Researcher: A lysine on a serine- and glycine-rich loop marks this site on the UPF0250 protein DD827_04520, from Gammaproteobacteria.

The target is: MTEETENCEEDTLFEFPCEFPIKVMGADQEKLSEVLREALQQHSPECVDREFTLRPSSKGRFVGITVTITATSKPQLDAIYQALSDSKEVLVAL

The starting nanobody is: EVQLVESGGGLVQAGGSLRLSCVASGISIEGDFMAWYRQPPGNERDWVATIMDGETYYADSVKGRFTVSRDNAKNTLYLQMNSLEPEDTATYYCWDLEDSIWGQGTLVTVSS

Modeller: The lysine is target K59, and beside its loop lie strands bearing hydrophobic and basic residues. Numbering is sequential along each chain, with no antibody scheme. All structures here are computed, and the binding effects are predictions from assessing those models, not measurements.

Researcher: The first round mutates the binder with G31->N/E98->R. G31 grazes target S58, while E98 in CDR3 hydrogen-bonds to target S57, K59 and R61. Can this variant out-bind the starting design, our baseline?

Modeller: No, it is predicted to fall far short. No reliable pose emerges, but arginine would bring positive charge to an already basic loop.

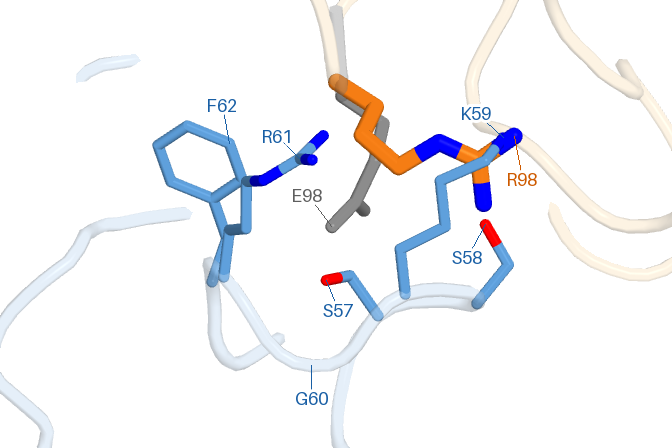
E98->R, laid onto the earlier pose, by target S57 to F62, with the old side chain gray, the new one orange and target residues blue. The close-ups each come from a single predicted structure, whose polar contacts are dashed; some don't hold up in repeat predictions, and the text doesn't count them.

Researcher: Tighter or looser binding after E30->D/L97->A? E30 in CDR1 brushes target S58, and L97 in CDR3 rests on target M25 and F62.

Modeller: Looser, by prediction, and the binding geometry is uncertain. Alanine probably leaves that hydrophobic patch uncovered, though the paired mutation may contribute.

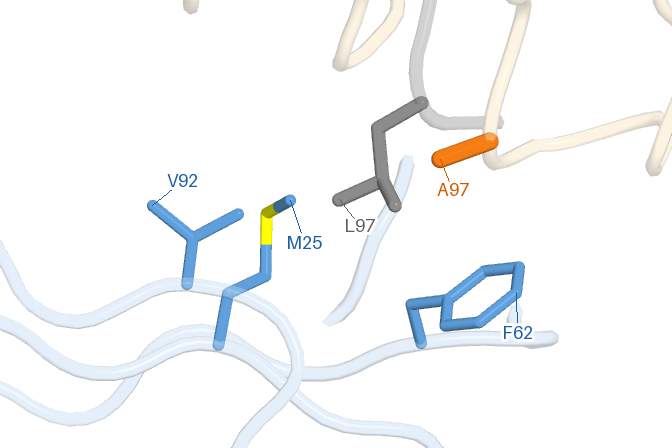
L97->A near target M25, F62 and V92.

Researcher: Rate E30->L/E98->Y as a modification. Again E30 only skims target S58, while E98 bonds to the K59 loop.

Modeller: Harmful to predicted binding, with no trustworthy pose. Both mutations remove negative charge near a basic loop, and tyrosine may be unable to copy glutamate's hydrogen bonds.

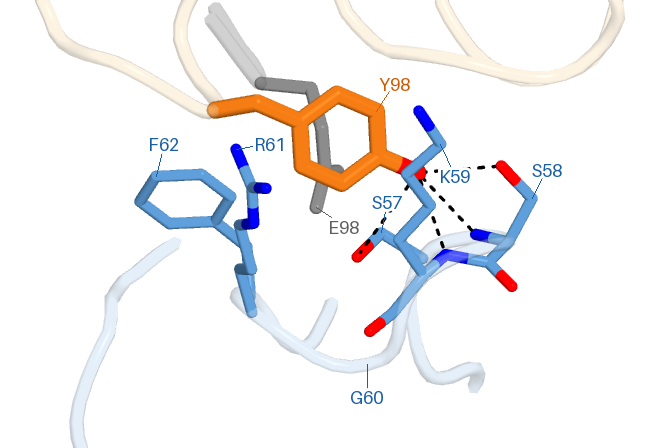
E98->Y beside target S57 to F62.

Researcher: M52 in CDR2 lies against target M25, and S100 in CDR3 has no lasting contact. Can M52->W/S100->Q out-bind the baseline?

Modeller: Yes, the prediction says it can, so it becomes the baseline. W52 covers target M25 and R55, Q100 reaches target F62, and binder L97 picks up target L91. The larger side chains probably bury more surface, but I can't divide the credit.

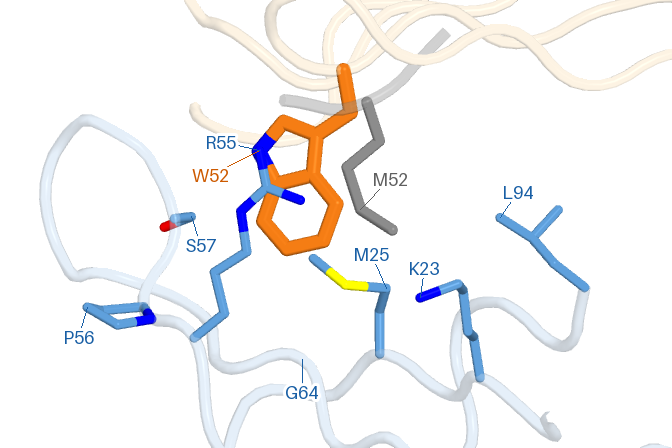
M52->W near target K23, M25 and R55.

Researcher: Tighter or looser after E30->F/D32->P? E30 is marginal at target S58, while D32 in CDR1 hydrogen-bonds to S58 and forms a salt bridge with target K59.

Modeller: Much looser, as modelled, with no dependable placement. Proline cannot supply the charge that pairs with the lysine, and it may also distort CDR1.

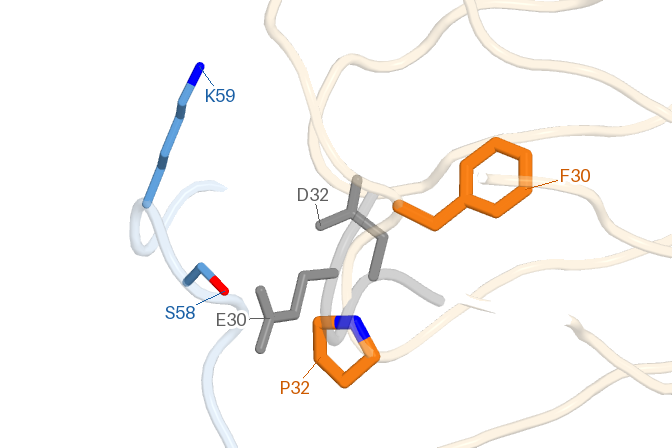
D32->P and E30->F beside target S58 and K59.

Researcher: Rate S28->T/W52->E. The backbone of S28 in CDR1 hydrogen-bonds to target K59, and W52 covers target M25 and R55.

Modeller: Strongly beneficial, by prediction, and both mutations join the baseline. T28 keeps the backbone bond, while E52 lies along target R55 and makes salt bridges with it and target K23. Binder L97 loses target L91, and E98 loses a bond to the target S58 backbone. An acid between two basic side chains is the likeliest source of the gain, although it isn't isolated.

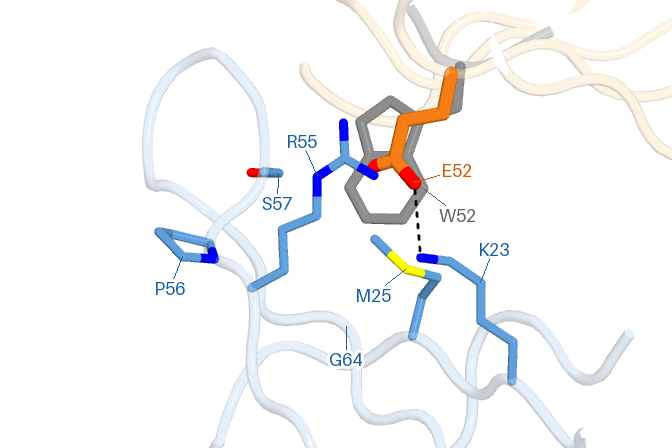
W52->E near target K23, M25 and R55.

Researcher: T50 in CDR2 contacts target L94, and D99 in CDR3 now has a salt bridge with target R61. Can T50->I/D99->W out-bind the baseline?

Modeller: Yes, it is expected to, and we carry both forward. I50 still meets target L94, and W99 lies against target R61. Binder E30 gains a backbone hydrogen bond to target K59, while E98's own backbone loses one to R61. Isoleucine plausibly suits leucine better, and an aromatic ring against arginine may compensate for the lost salt bridge.

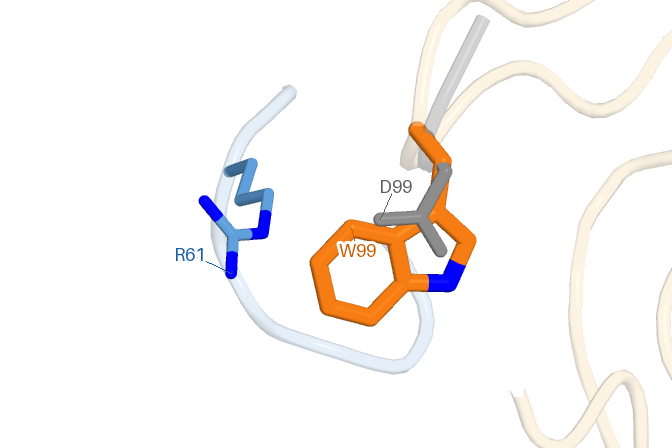
D99->W beside target R61.

Researcher: Tighter or looser after E55->D/E98->D? Binder E55 in CDR2 pairs with target R55. E98 now hydrogen-bonds to target S57 and the backbone of K59, G60 and R61.

Modeller: Far looser, the prediction says. D55 keeps its salt bridge, but D98 holds only target S57. Binder F33 also loses target V92, and I50 loses target L94. The charges are unchanged, which suggests that reach matters: aspartate is one carbon shorter.

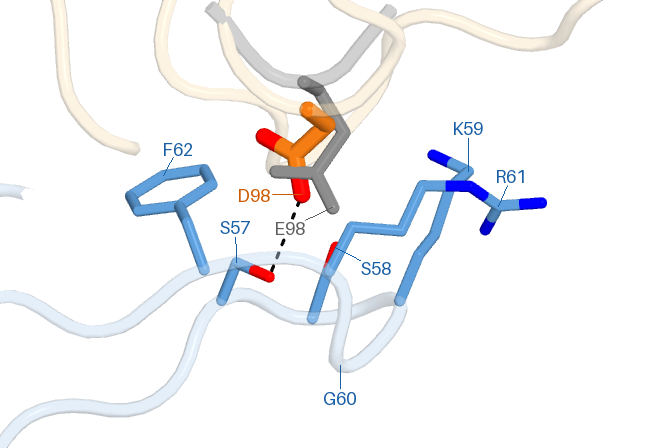
E98->D beside target S57 to F62.

Researcher: Rate G31->N/D32->A. G31 just brushes target S58, and D32 engages both S58 and K59.

Modeller: Very harmful to computed binding, and the pose is unresolved. Alanine can make neither of aspartate's polar contacts, and replacing glycine may restrict CDR1 as well.

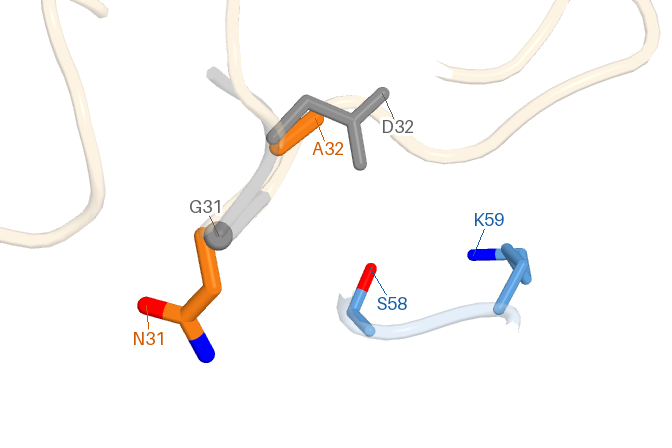
D32->A and G31->N near target S58 and K59.

Researcher: T28 bonds to target K59 through its backbone, and F33 in CDR1 sits on target M25, V92 and L94. Can T28->R/F33->W out-bind the baseline?

Modeller: No, it falls well short in the prediction. R28 hardly meets K59. W33 keeps target M25 but trades V92 and L94 for target S57, V63 and G64. Binder E30 loses its bond to K59, and E55 its salt bridge to target R55. The bigger ring may not fit, and arginine may be repelled by the lysine.

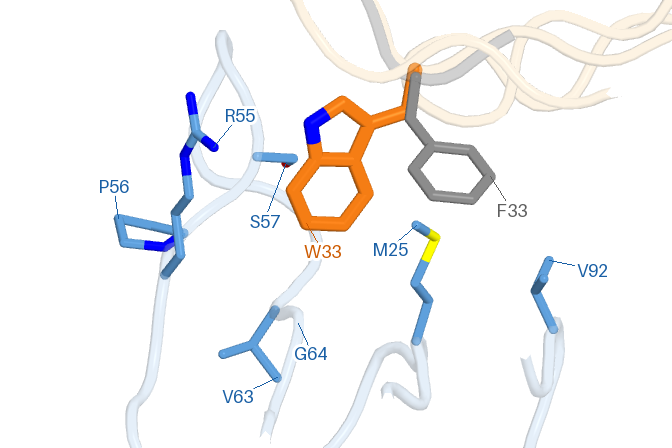
F33->W among target M25, S57, V63, G64 and V92.

Researcher: Tighter or looser after D32->F/Y57->I? D32 holds target S58 and K59, and binder Y57 in CDR2 leans on target L94.

Modeller: Predicted to be much looser, without a credible pose. As with proline and alanine, position 32 loses its acid, a plausible common cause, though each came with another mutation.

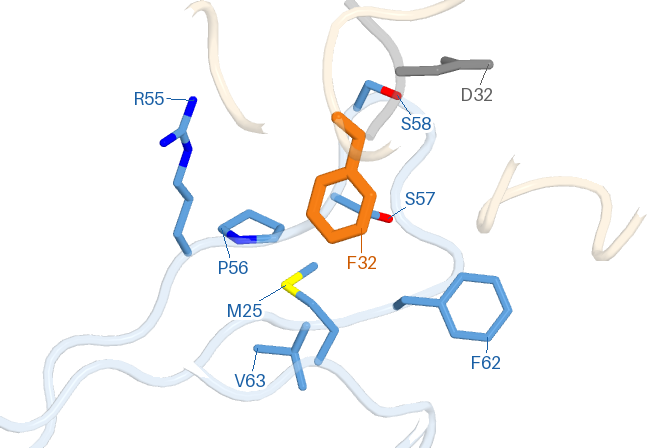
D32->F, laid onto the earlier pose, near target S57, S58 and F62.

Researcher: Rate E55->N/E98->D. Binder E55 bridges to target R55, and E98 bonds along the K59 loop.

Modeller: Severely harmful, according to the model. The pose moves, N55 has no stable partner, and D98 lies against target F62 instead. Binder E30, D32 and I50 lose contacts with target K59, S58 and L94, respectively. Weakening two separate polar anchors probably lets the nanobody slip.

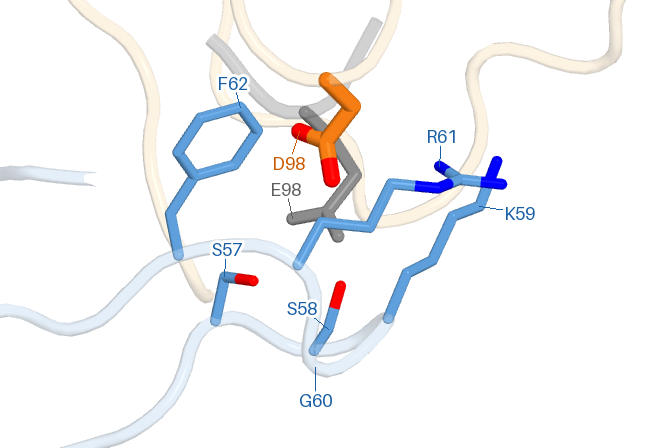
E98->D near target S57 to F62.

Researcher: I29 in CDR1 lightly touches target K59, and E52 bridges target K23 and R55. Can I29->M/E52->Q out-bind the baseline?

Modeller: No, its predicted binding falls short. M29 makes no consistent contact. Q52 hydrogen-bonds to K23 and still lies along R55, but the salt bridges are gone. Since glutamine is so close in shape, this points to the value of the charge, with M29 as a caveat.

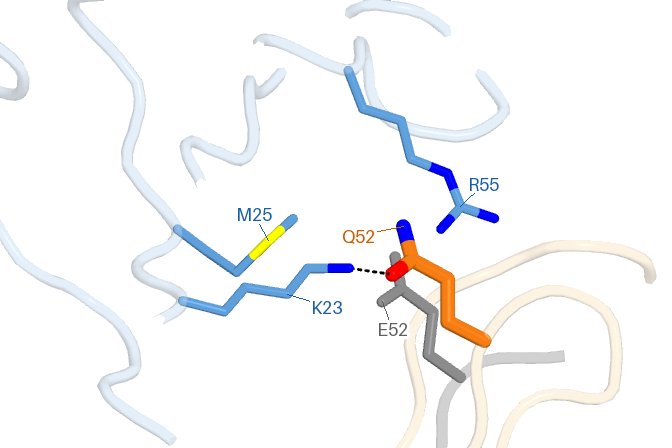
E52->Q near target K23, M25 and R55.

Researcher: Tighter or looser after F33->L/E52->W? F33 spans target M25, V92 and L94, and E52 pairs with target K23 and R55.

Modeller: Looser, as computed. L33 retains only M25, W52 returns to M25 and R55, and binder Y57 gains target K23. Leucine seems too small to span the patch, and tryptophan, though part of an earlier gain over methionine, cannot make the salt bridges.

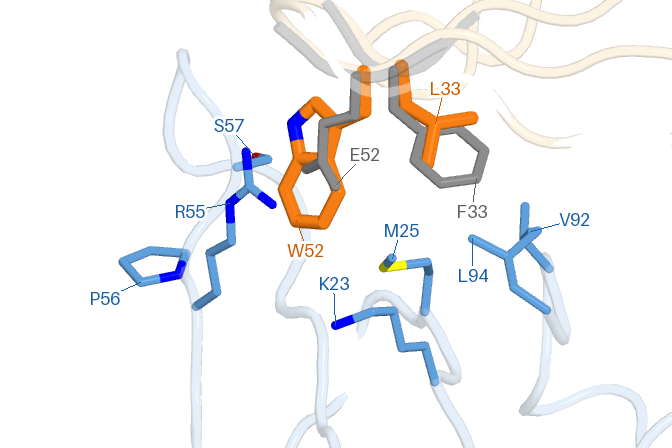
E52->W and F33->L near target K23, M25, R55, V92 and L94.

Researcher: Rate Y57->W/E98->D. Binder Y57 contacts target L94, and E98 bonds to target S57 and the loop backbone.

Modeller: Very harmful, most likely, going by the prediction. W57 touches target K23 and L94. D98 keeps bonds to target S57, K59 and R61 and adds the S58 backbone, but loses G60 and no longer rests against R61. Those contacts don't explain so large a drop.

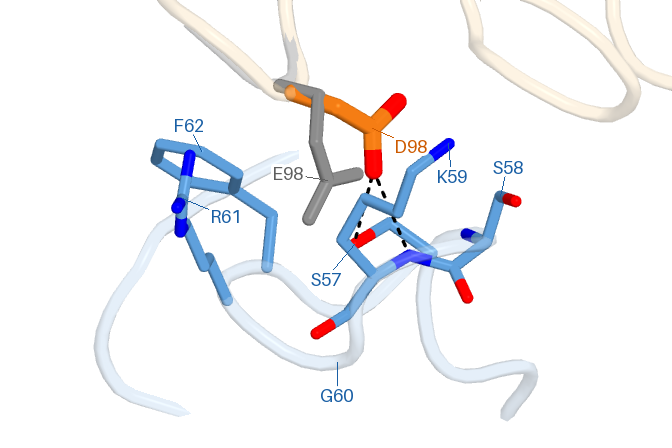
E98->D beside target S57 to F62.

Researcher: I29 grazes target K59, and E98 bonds along that same loop. Can I29->Q/E98->I out-bind the baseline?

Modeller: No, it is predicted to trail badly, and its placement is uncertain. Isoleucine's side chain cannot accept hydrogen bonds, so the loop's backbone NH groups would presumably lose their partner.

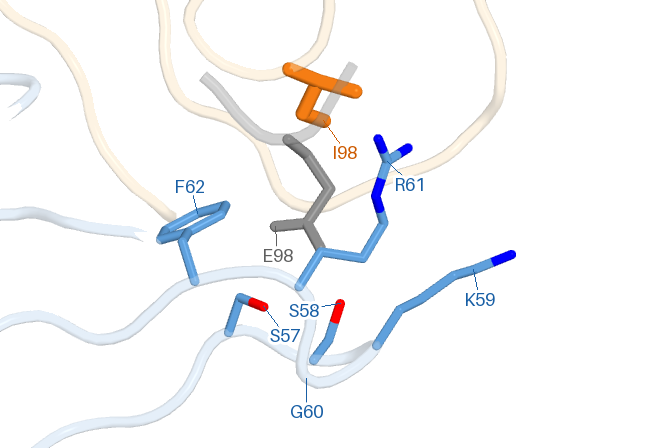
E98->I beside target S57 to F62.

Researcher: Tighter or looser after Y57->F/E98->W? Binder Y57 rests on target L94, and E98 holds the K59 loop.

Modeller: Much looser in the prediction, with no convincing pose. Phenylalanine keeps the aromatic ring at 57, so I suspect the bulky, uncharged tryptophan more.

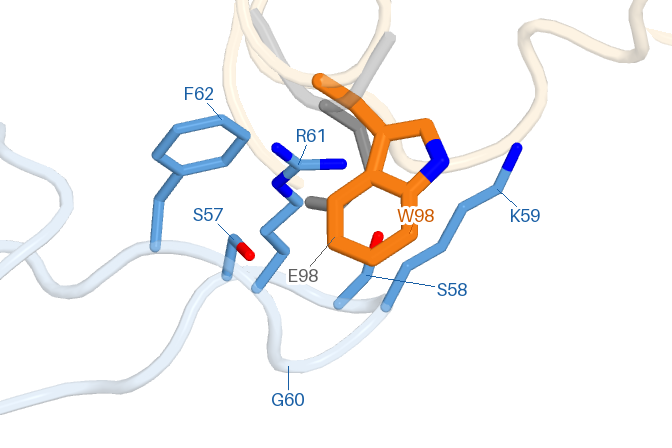
E98->W beside target S57 to F62.

Researcher: Which design is best overall?

Modeller: The baseline from round seven, carrying S28->T/T50->I/M52->E/D99->W/S100->Q. It is predicted to bind far better than the start, with a confidently modelled interface.

Its sequence is: EVQLVESGGGLVQAGGSLRLSCVASGITIEGDFMAWYRQPPGNERDWVAIIEDGETYYADSVKGRFTVSRDNAKNTLYLQMNSLEPEDTATYYCWDLEWQIWGQGTLVTVSS

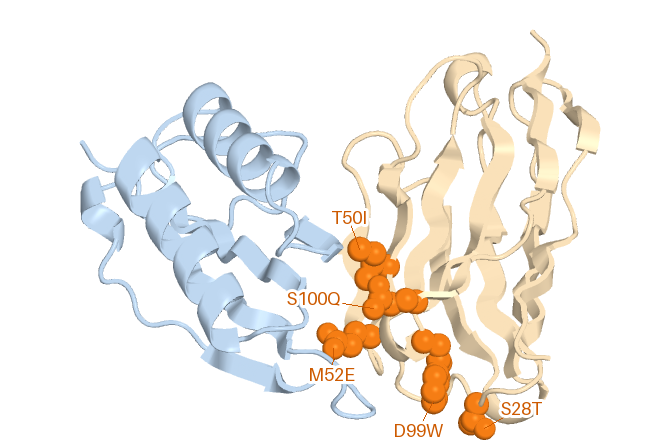
The whole final complex, with the target pale blue, the binder pale orange and side chains that differ from the start as orange spheres.

Researcher: What does this target want from a binder?

Modeller: The predictions favor acids at its basic sites and well-fitted hydrophobic side chains on the neighboring patch. At the target's K59 loop, binder E98 bonds to the backbone and D32 pairs with the lysine, supported by backbone bonds from binder 28 and 30. Target K23 and R55 favor glutamate at binder 52, with binder D53 and E55 also pairing with R55.

Binder F33, W47, I50, Y57, W95 and L97 cover the patch formed by target M25, F62, L91, V92 and L94. At the edge, binder W99 rests on target R61 and Q100 on F62.

The predictions argue against replacing E98, even with aspartate, removing the acid at 32 or 52, resizing F33 or trimming L97. Every mutation came paired with another, so these preferences remain inferences, firmest where a position was changed repeatedly.